Side-chain replacements in a minibinder against an Actinorhabdospora filicis monooxygenase

The target was a monooxygenase from Actinorhabdospora filicis.

Target sequence: MRLFPTGVALLTTGSGENASAMTLNSLVSVSLSPPRVLIGVQRSSRTHAVLTREGSFSLNLLAAHQGPLARLFSSRDKPGGADLELYVERHHLHGRPCDVLPGGLAALGCDVEAVFDADDHDLLLGRVRVRVPGASGADPLVFHRGHLGGTVRHG

Starting binder sequence: MTRIRLSPKMRRLFRRYLRRNKELAEEGARAFGLDPDKLSEDGLLFLALAASYQMGPGKRGVEYLLDAIASGEDDVDEEELERAFAAD

Here is the predicted structure of the unmutated complex.
Amino acid sequence: MRLFPTGVALLTTGSGENASAMTLNSLVSVSLSPPRVLIGVQRSSRTHAVLTREGSFSLNLLAAHQGPLARLFSSRDKPGGADLELYVERHHLHGRPCDVLPGGLAALGCDVEAVFDADDHDLLLGRVRVRVPGASGADPLVFHRGHLGGTVRHG
Amino acid sequence: MTRIRLSPKMRRLFRRYLRRNKELAEEGARAFGLDPDKLSEDGLLFLALAASYQMGPGKRGVEYLLDAIASGEDDVDEEELERAFAAD
């Protein structure tokens, strides 16, 4: 009854000098047919500003070994703009962009279908257009009680 | 990209099918870093929708409501919706 399981993702949007990224644990699957996610993004973040202008975003589901990347992209000095190319590769699949972070569990390329006010965040409904599978057998990075870790008791 | 408020009809339908997930929606709000007491009813209803999808039953009903939201349509067939929520 207790909790949404909270995986951790790298949210990326925009390209070139306008690219922005941030670590995100406010995400949940809300549809399979068609595939959709719901994400929460603080309205004050730079990534929110780019995201709402672009209307599209990528999610890279982080593996347990990627805690340092999650911490980096949670920090004030996180990489952005052209420096983001040091971390993600932009792919085009079926004519749609998807940023891929090597070593993650999967990359999802999404279009924003709806935006909804939620106090100091927006909730964004994303349609998953592209899925790039990632590392086989890796455990997910999870956020639990304010800590990042790789192992969660599985039922 | 369209900023959305639930129409009165959609809000009524969300209430009808999603209200039982209120506690899970509040837990989801906290997991998203939100204070559930500061959310509008619409914000809580969207999180209840996510909780309903995650916890089932009613996944097809959730998908039907999301399709309506994504298309901007307010003309929802309520008998079909009821059938979709019953299908699990």

All structures and outcomes described here were predicted by computation, and none was measured in an assay.

1. Once p.Leu39Lys was made in the starting binder, the predicted interaction with the target was severely undermined. Leu39, in the loop before the binder's third helix, had rested against target Ala118. The lysine gave up that contact and only grazed target Asp119, without forming a salt bridge. Binder Ser40 gained a backbone hydrogen bond to Asp119, but the salt bridge from binder Arg3 to target Asp117 disappeared. A useful nonpolar contact had probably been traded for a charge with no good partner. The starting binder remained the incumbent.

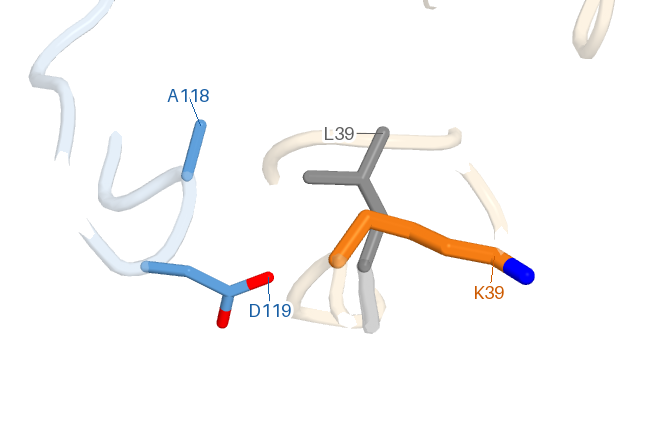
The p.Leu39Lys replacement near target Ala118 and Asp119, with the old side chain gray, the new one orange and target residues blue. Here and below, any dashes link polar atoms that lie close in one sampled model; a bond that most other predictions lack is treated as absent in the text.

2. With p.Ile4Thr, the binder was predicted to bind more tightly. Ile4, in the N-terminal loop, had leaned on target Ala114 and made a backbone hydrogen bond with Val115 in the same target strand. Threonine kept the bond and lay against Phe116 instead of Ala114. Binder Phe46 and Ala50 also gained contacts, although Thr2 lost its backbone bond to the target. Threonine is β-branched like isoleucine but smaller and more polar, so it may have held the chain extended while fitting the strand edge better. This design became the incumbent.

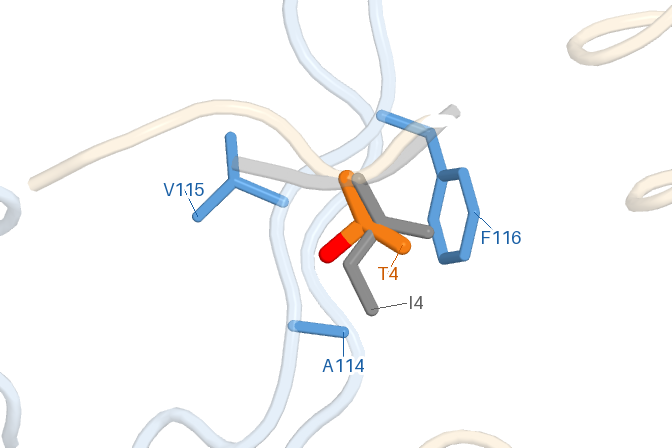
The p.Ile4Thr replacement beside target Ala114, Val115 and Phe116.

3. Together, p.Arg3Tyr, p.Lys38Arg and p.Gly43Thr improved predicted binding. Binder Arg3 had formed a salt bridge with target Asp122, but it also sat near the like charge of target Arg43. Tyrosine hydrogen-bonded to both and lay along target Val115, Phe116 and Asp117, a sensible arrangement for a neutral side chain between opposite charges. In the binder's central loop, Arg38 added a salt bridge to target Asp119, which lysine had merely contacted. In the third helix, Thr43 hydrogen-bonded to the backbone of target Asp117, which glycine had hardly reached. This design could not apportion the gain, and all three replacements passed into the new incumbent.

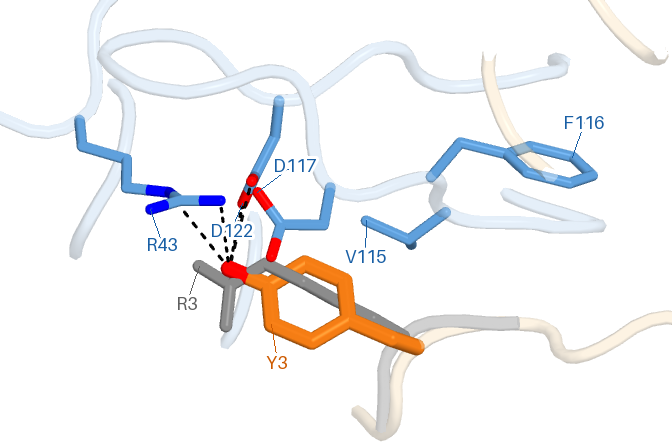
The p.Arg3Tyr replacement among target Arg43, Val115, Phe116, Asp117 and Asp122.

4. The combination of p.Tyr3Met, p.Asp67Gln and p.Ala70His sharply lowered predicted affinity. Methionine could not reproduce the tyrosine's hydrogen bonds and only brushed target Glu113 and Ala114, while neighboring binder Thr4 lost its bonds to target Val115. In the fourth helix, neutral Gln67 forfeited the aspartate's salt bridge with target Arg36. Binder His70 made hydrogen bonds to target Arg36, Glu113 and Arg127, where alanine had simply touched Glu113, but these evidently did not compensate. Polar anchors had gone from both ends of the binder, so no single replacement could be blamed. The incumbent stood.

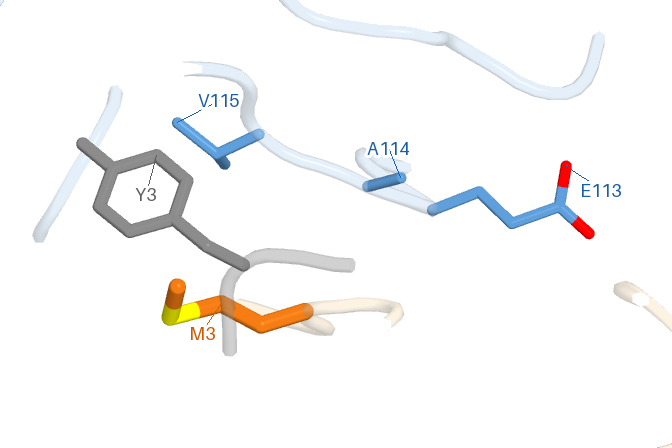
The p.Tyr3Met replacement near target Glu113, Ala114 and Val115, with the old binder laid onto the new pose.

5. When the binder was modified through p.Tyr3Thr, p.Leu39Ile and p.Thr43Gly, its predicted affinity fell. Thr3 still touched target Phe116 and Asp117 but lacked the hydrogen bonds to Arg43 and Asp122, presumably being too short. Binder Ile39 preserved the leucine's contact with target Ala118. Glycine at binder position 43 surrendered the hydrogen bond to the target's Asp117 backbone, although binder Ser40 picked one up. The changes at positions 3 and 43 were the likelier culprits, and none of the three was kept.

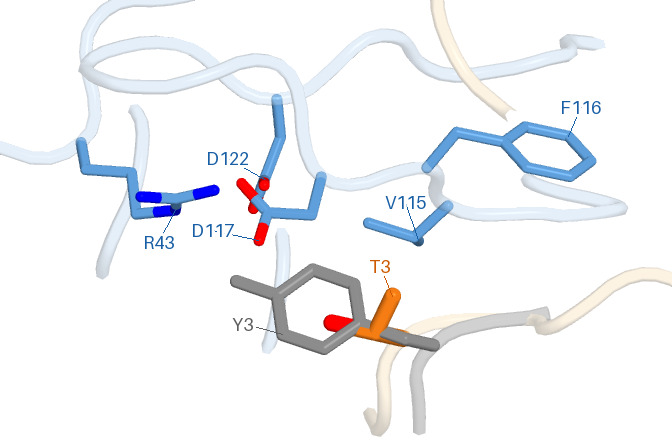
The p.Tyr3Thr replacement with target Arg43, Val115, Phe116, Asp117 and Asp122.

6. Once p.Phe46Tyr, p.Tyr53Glu and p.Ala70Val were made, the modelled interaction was weakened. Phe46, in the binder's third helix, had touched target Leu38, Phe116 and Leu125, whereas tyrosine retained only Phe116, perhaps because its hydroxyl suited that nonpolar patch poorly. Further along the helix, Glu53 stayed against target Val30 and Ser31 but lost the tyrosine's hydrogen bond to the Leu32 backbone. That made chemical sense, since a carboxylate has no hydrogen to donate. Binder Val70 touched target Glu113 as alanine had. The individual costs were unresolved, and the incumbent was retained.

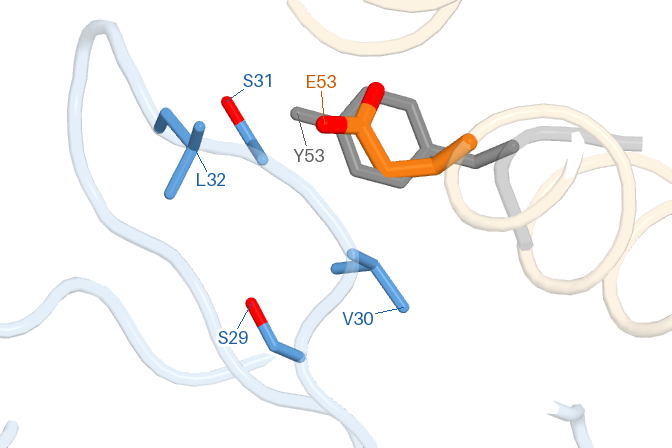
The p.Tyr53Glu replacement beside target Ser29, Val30, Ser31 and Leu32.

7. With p.Leu34Phe, p.Leu45Ala and p.Gly58Ser, the binder appeared in the prediction to bind less tightly. Phe34, in the central loop, met the same target residues as leucine: Ala118, His121 and Leu123. Nearby binder Phe32, however, lost touch with target Ile39 and Gly40, so the bulkier ring may have displaced it. Binder positions 45, in the third helix, and 58, in the following loop, had no consistent target contact before or after, though either could have affected the fold. The contacts did not settle the cause, and the design was set aside.

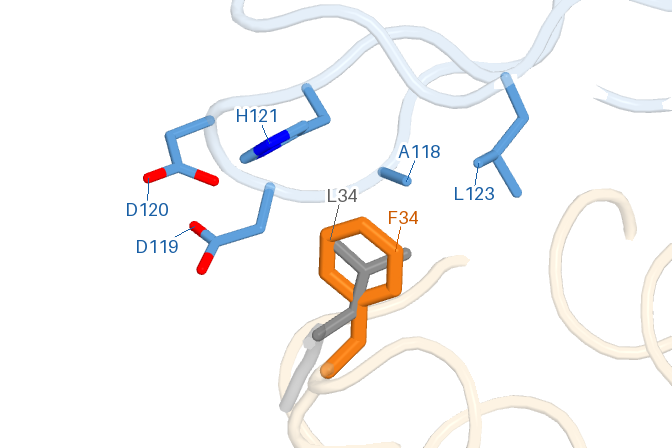
The p.Leu34Phe replacement near target Ala118, Asp119, Asp120, His121 and Leu123.

8. On its own, p.Thr43Gly weakened predicted binding. The hydrogen bond to the target's Asp117 backbone vanished again, and binder Ser40 again stepped in without rescuing the result. Binder Phe32 and Phe46 also left target Leu38, and binder Leu34 left target Leu123. Threonine therefore seemed to help both through its own bond and by seating the surrounding hydrophobic side chains. This reversal could by itself have accounted for the decline in design 5, leaving the other replacements there unjudged. The incumbent kept Thr43.

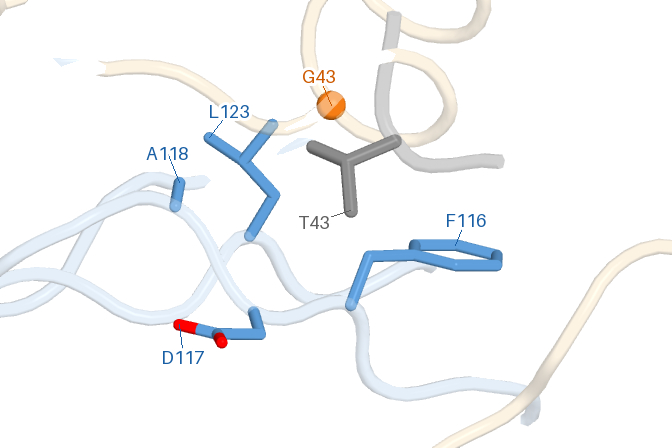
The p.Thr43Gly replacement beside target Phe116, Asp117, Ala118 and Leu123.

9. The single replacement p.Leu34Ile left predicted affinity essentially unchanged. Isoleucine kept target Ala118 and His121 but no longer reached Leu123, and binder Phe32 lost contact with target Val28, Leu38 and Ile39. These losses carried no evident cost, which the contacts alone did not explain. The loop position seemed to accept either aliphatic isomer, and the incumbent stayed as it was.

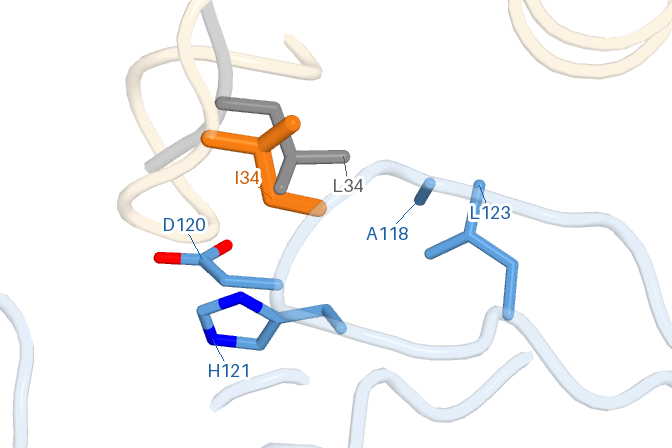
The p.Leu34Ile replacement near target Ala118, Asp120, His121 and Leu123.

10. When the binder was altered through p.Ala70Glu, its predicted affinity fell steeply. Alanine in the fourth helix had made a simple contact with target Glu113. Glutamate formed salt bridges with target Arg36 and Arg127, but it also brought its negative charge up against Glu113. Repulsion, crowding or the cost of stripping water from the carboxylate may have outweighed the new bridges. Histidine and valine here had also belonged to weaker designs, consistent with a preference for a small side chain, though neither was tested alone. Ala70 was retained.

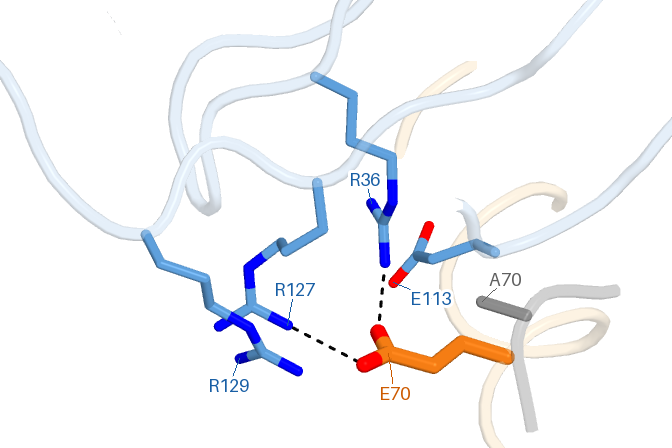
The p.Ala70Glu replacement among target Arg36, Glu113, Arg127 and Arg129.

11. Once p.Met1Phe was made, the predicted interaction was preserved at about the incumbent's level. The binder's N-terminal methionine had lain against target Thr52, Gly55, Val112 and Val115. Phenylalanine left Gly55, kept the others and reached Leu51 and Leu124. Either hydrophobic side chain apparently served this largely nonpolar patch, and Met1 stayed.

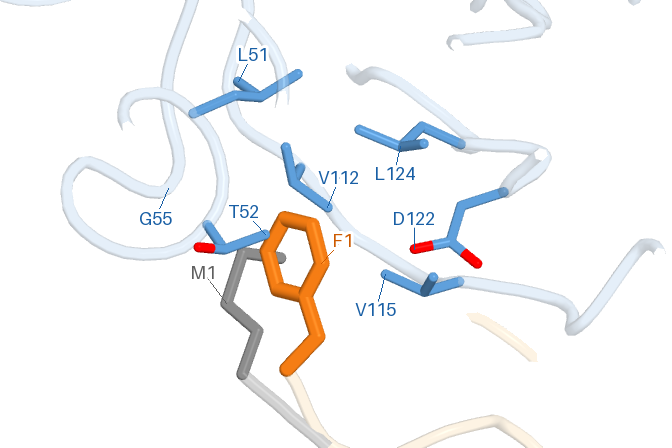
The p.Met1Phe replacement with target Leu51, Thr52, Gly55, Val112, Val115, Asp122 and Leu124.

12. With p.Leu39His, p.Leu47Asp and p.Ala70Gln, the binder was predicted to bind far less tightly. It could not be placed reliably on the target, so no new contacts could be read. In the incumbent, binder Leu39 had met target Ala118, Leu47 in the third helix had met Leu123, and Ala70 had met Glu113. Aspartate facing a leucine was a plausible liability, but positions 39 and 70 had each already proved sensitive alone. All three replacements were dropped.

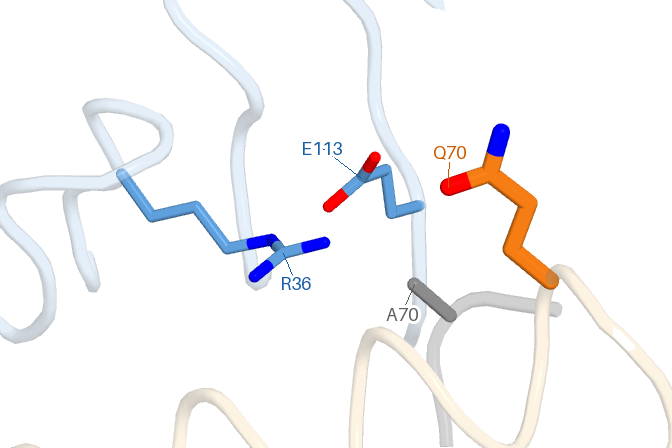
The p.Ala70Gln replacement near target Arg36 and Glu113, with the variant laid onto the earlier design's pose.

13. The replacement p.Thr2Pro had no appreciable effect on predicted binding. Both side chains, in the N-terminal loop, only skimmed target Val115. Proline cannot donate a backbone hydrogen bond, but this position had already lost its bond to the target in design 2, so there was probably little to lose. The incumbent was unchanged.

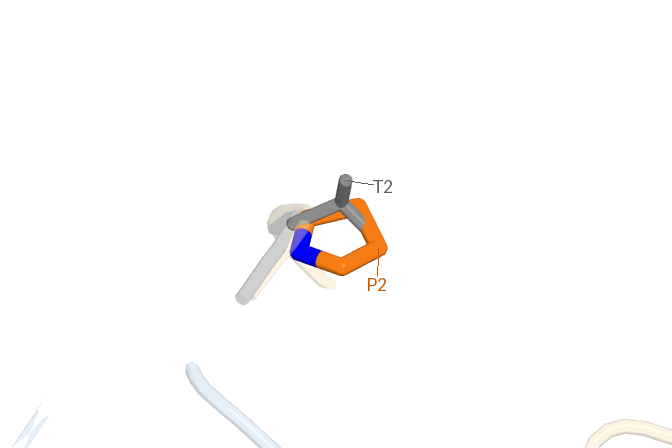
The p.Thr2Pro replacement, with no target residue close enough to be drawn.

14. Introducing p.Gly28Leu, p.Leu34Ile and p.Phe46Val raised predicted affinity. Gly28, in the binder's second helix, had made no consistent target contact. Leucine there reached target Phe4, as binder Met55 now did too, giving that aromatic ring more nonpolar cover. Binder Ile34 kept only target His121, and Val46 kept only Phe116, so the leucine's and phenylalanine's wider contacts were dispensable in this setting. Because p.Leu34Ile had been neutral alone, the gain more likely involved position 28 or 46, though neither was isolated. This design became the incumbent.

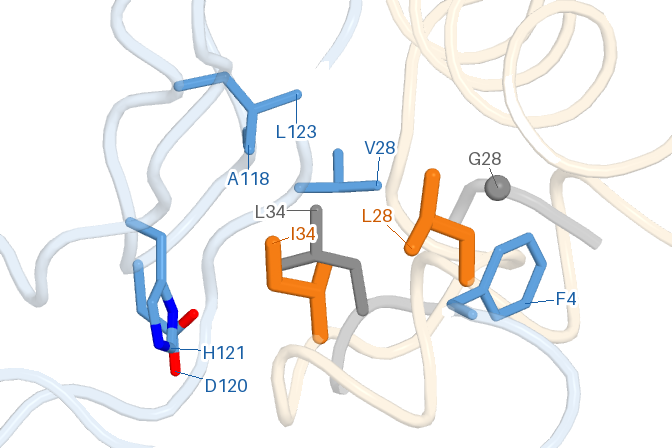
The p.Leu34Ile and p.Gly28Leu replacements with target Phe4, Val28, Ala118, Asp120, His121 and Leu123.

15. When the binder was changed through p.Pro8Arg, p.Lys22Arg and p.Leu24Ala, its predicted affinity held roughly steady. Binder positions 8, in the first helix, and 22, in the second, had no stable target contact with either side chain. At position 24, both leucine and alanine only just reached target Phe4. Binder Glu27 gained a contact with target Leu3, and Ile34 one with Ala118, to no clear benefit. The replacements probably lay too far out to matter, and none was adopted.

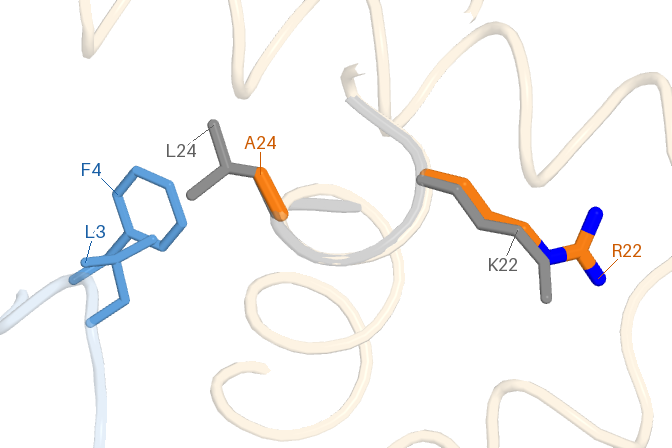
The p.Leu24Ala and p.Lys22Arg replacements with target Leu3 and Phe4.

The best binder was design 14, which carried p.Arg3Tyr, p.Ile4Thr, p.Gly28Leu, p.Leu34Ile, p.Lys38Arg, p.Gly43Thr and p.Phe46Val. It was predicted to bind far better than the starting binder, and its interface was modelled with confidence.

Final binder sequence: MTYTRLSPKMRRLFRRYLRRNKELAEELARAFGIDPDRLSEDTLLVLALAASYQMGPGKRGVEYLLDAIASGEDDVDEEELERAFAAD

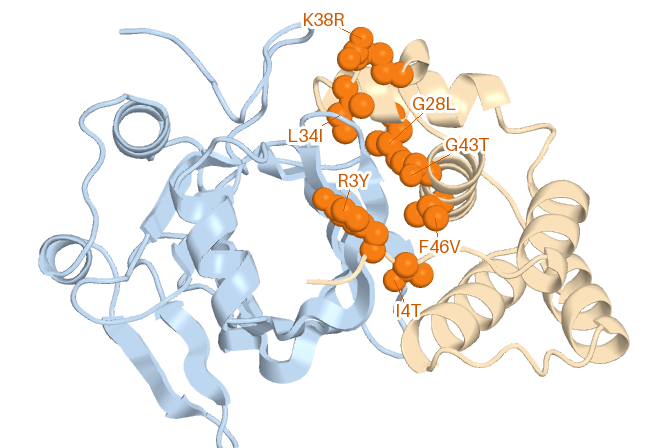
The whole final complex, with the target pale blue, the binder pale orange and side chains that differ from the start shown as orange spheres.

Overall, the predictions favored a binder that followed the target's strand from Val115 to Asp117 and the loop beyond it. Single replacements supported threonine at binder position 4, beside Val115 and Phe116, threonine at 43, bonded to the Asp117 backbone, and leucine over lysine at 39, against Ala118. They also favored alanine over glutamate at 70, facing Glu113. With less certainty, grouped replacements favored tyrosine at 3 between target Arg43 and Asp122, arginine at 38 for Asp119, leucine at 28 against Phe4, and a nonpolar side chain such as valine at 46 against Phe116.

The best model also retained binder Phe32 and Leu47 against target Leu123, hydrogen bonds from binder Tyr53, Gln54 and Glu63 to the target backbone between Ser29 and Ser33, and the salt bridge from binder Asp67 to target Arg36. Binder positions 1 and 34 accepted similar hydrophobic side chains, while 2, 8, 22 and 24 seemed permissive. The predictions argued against putting charge into nonpolar contacts, giving up the polar anchors, or placing an acid beside target Glu113, even one that gained salt bridges.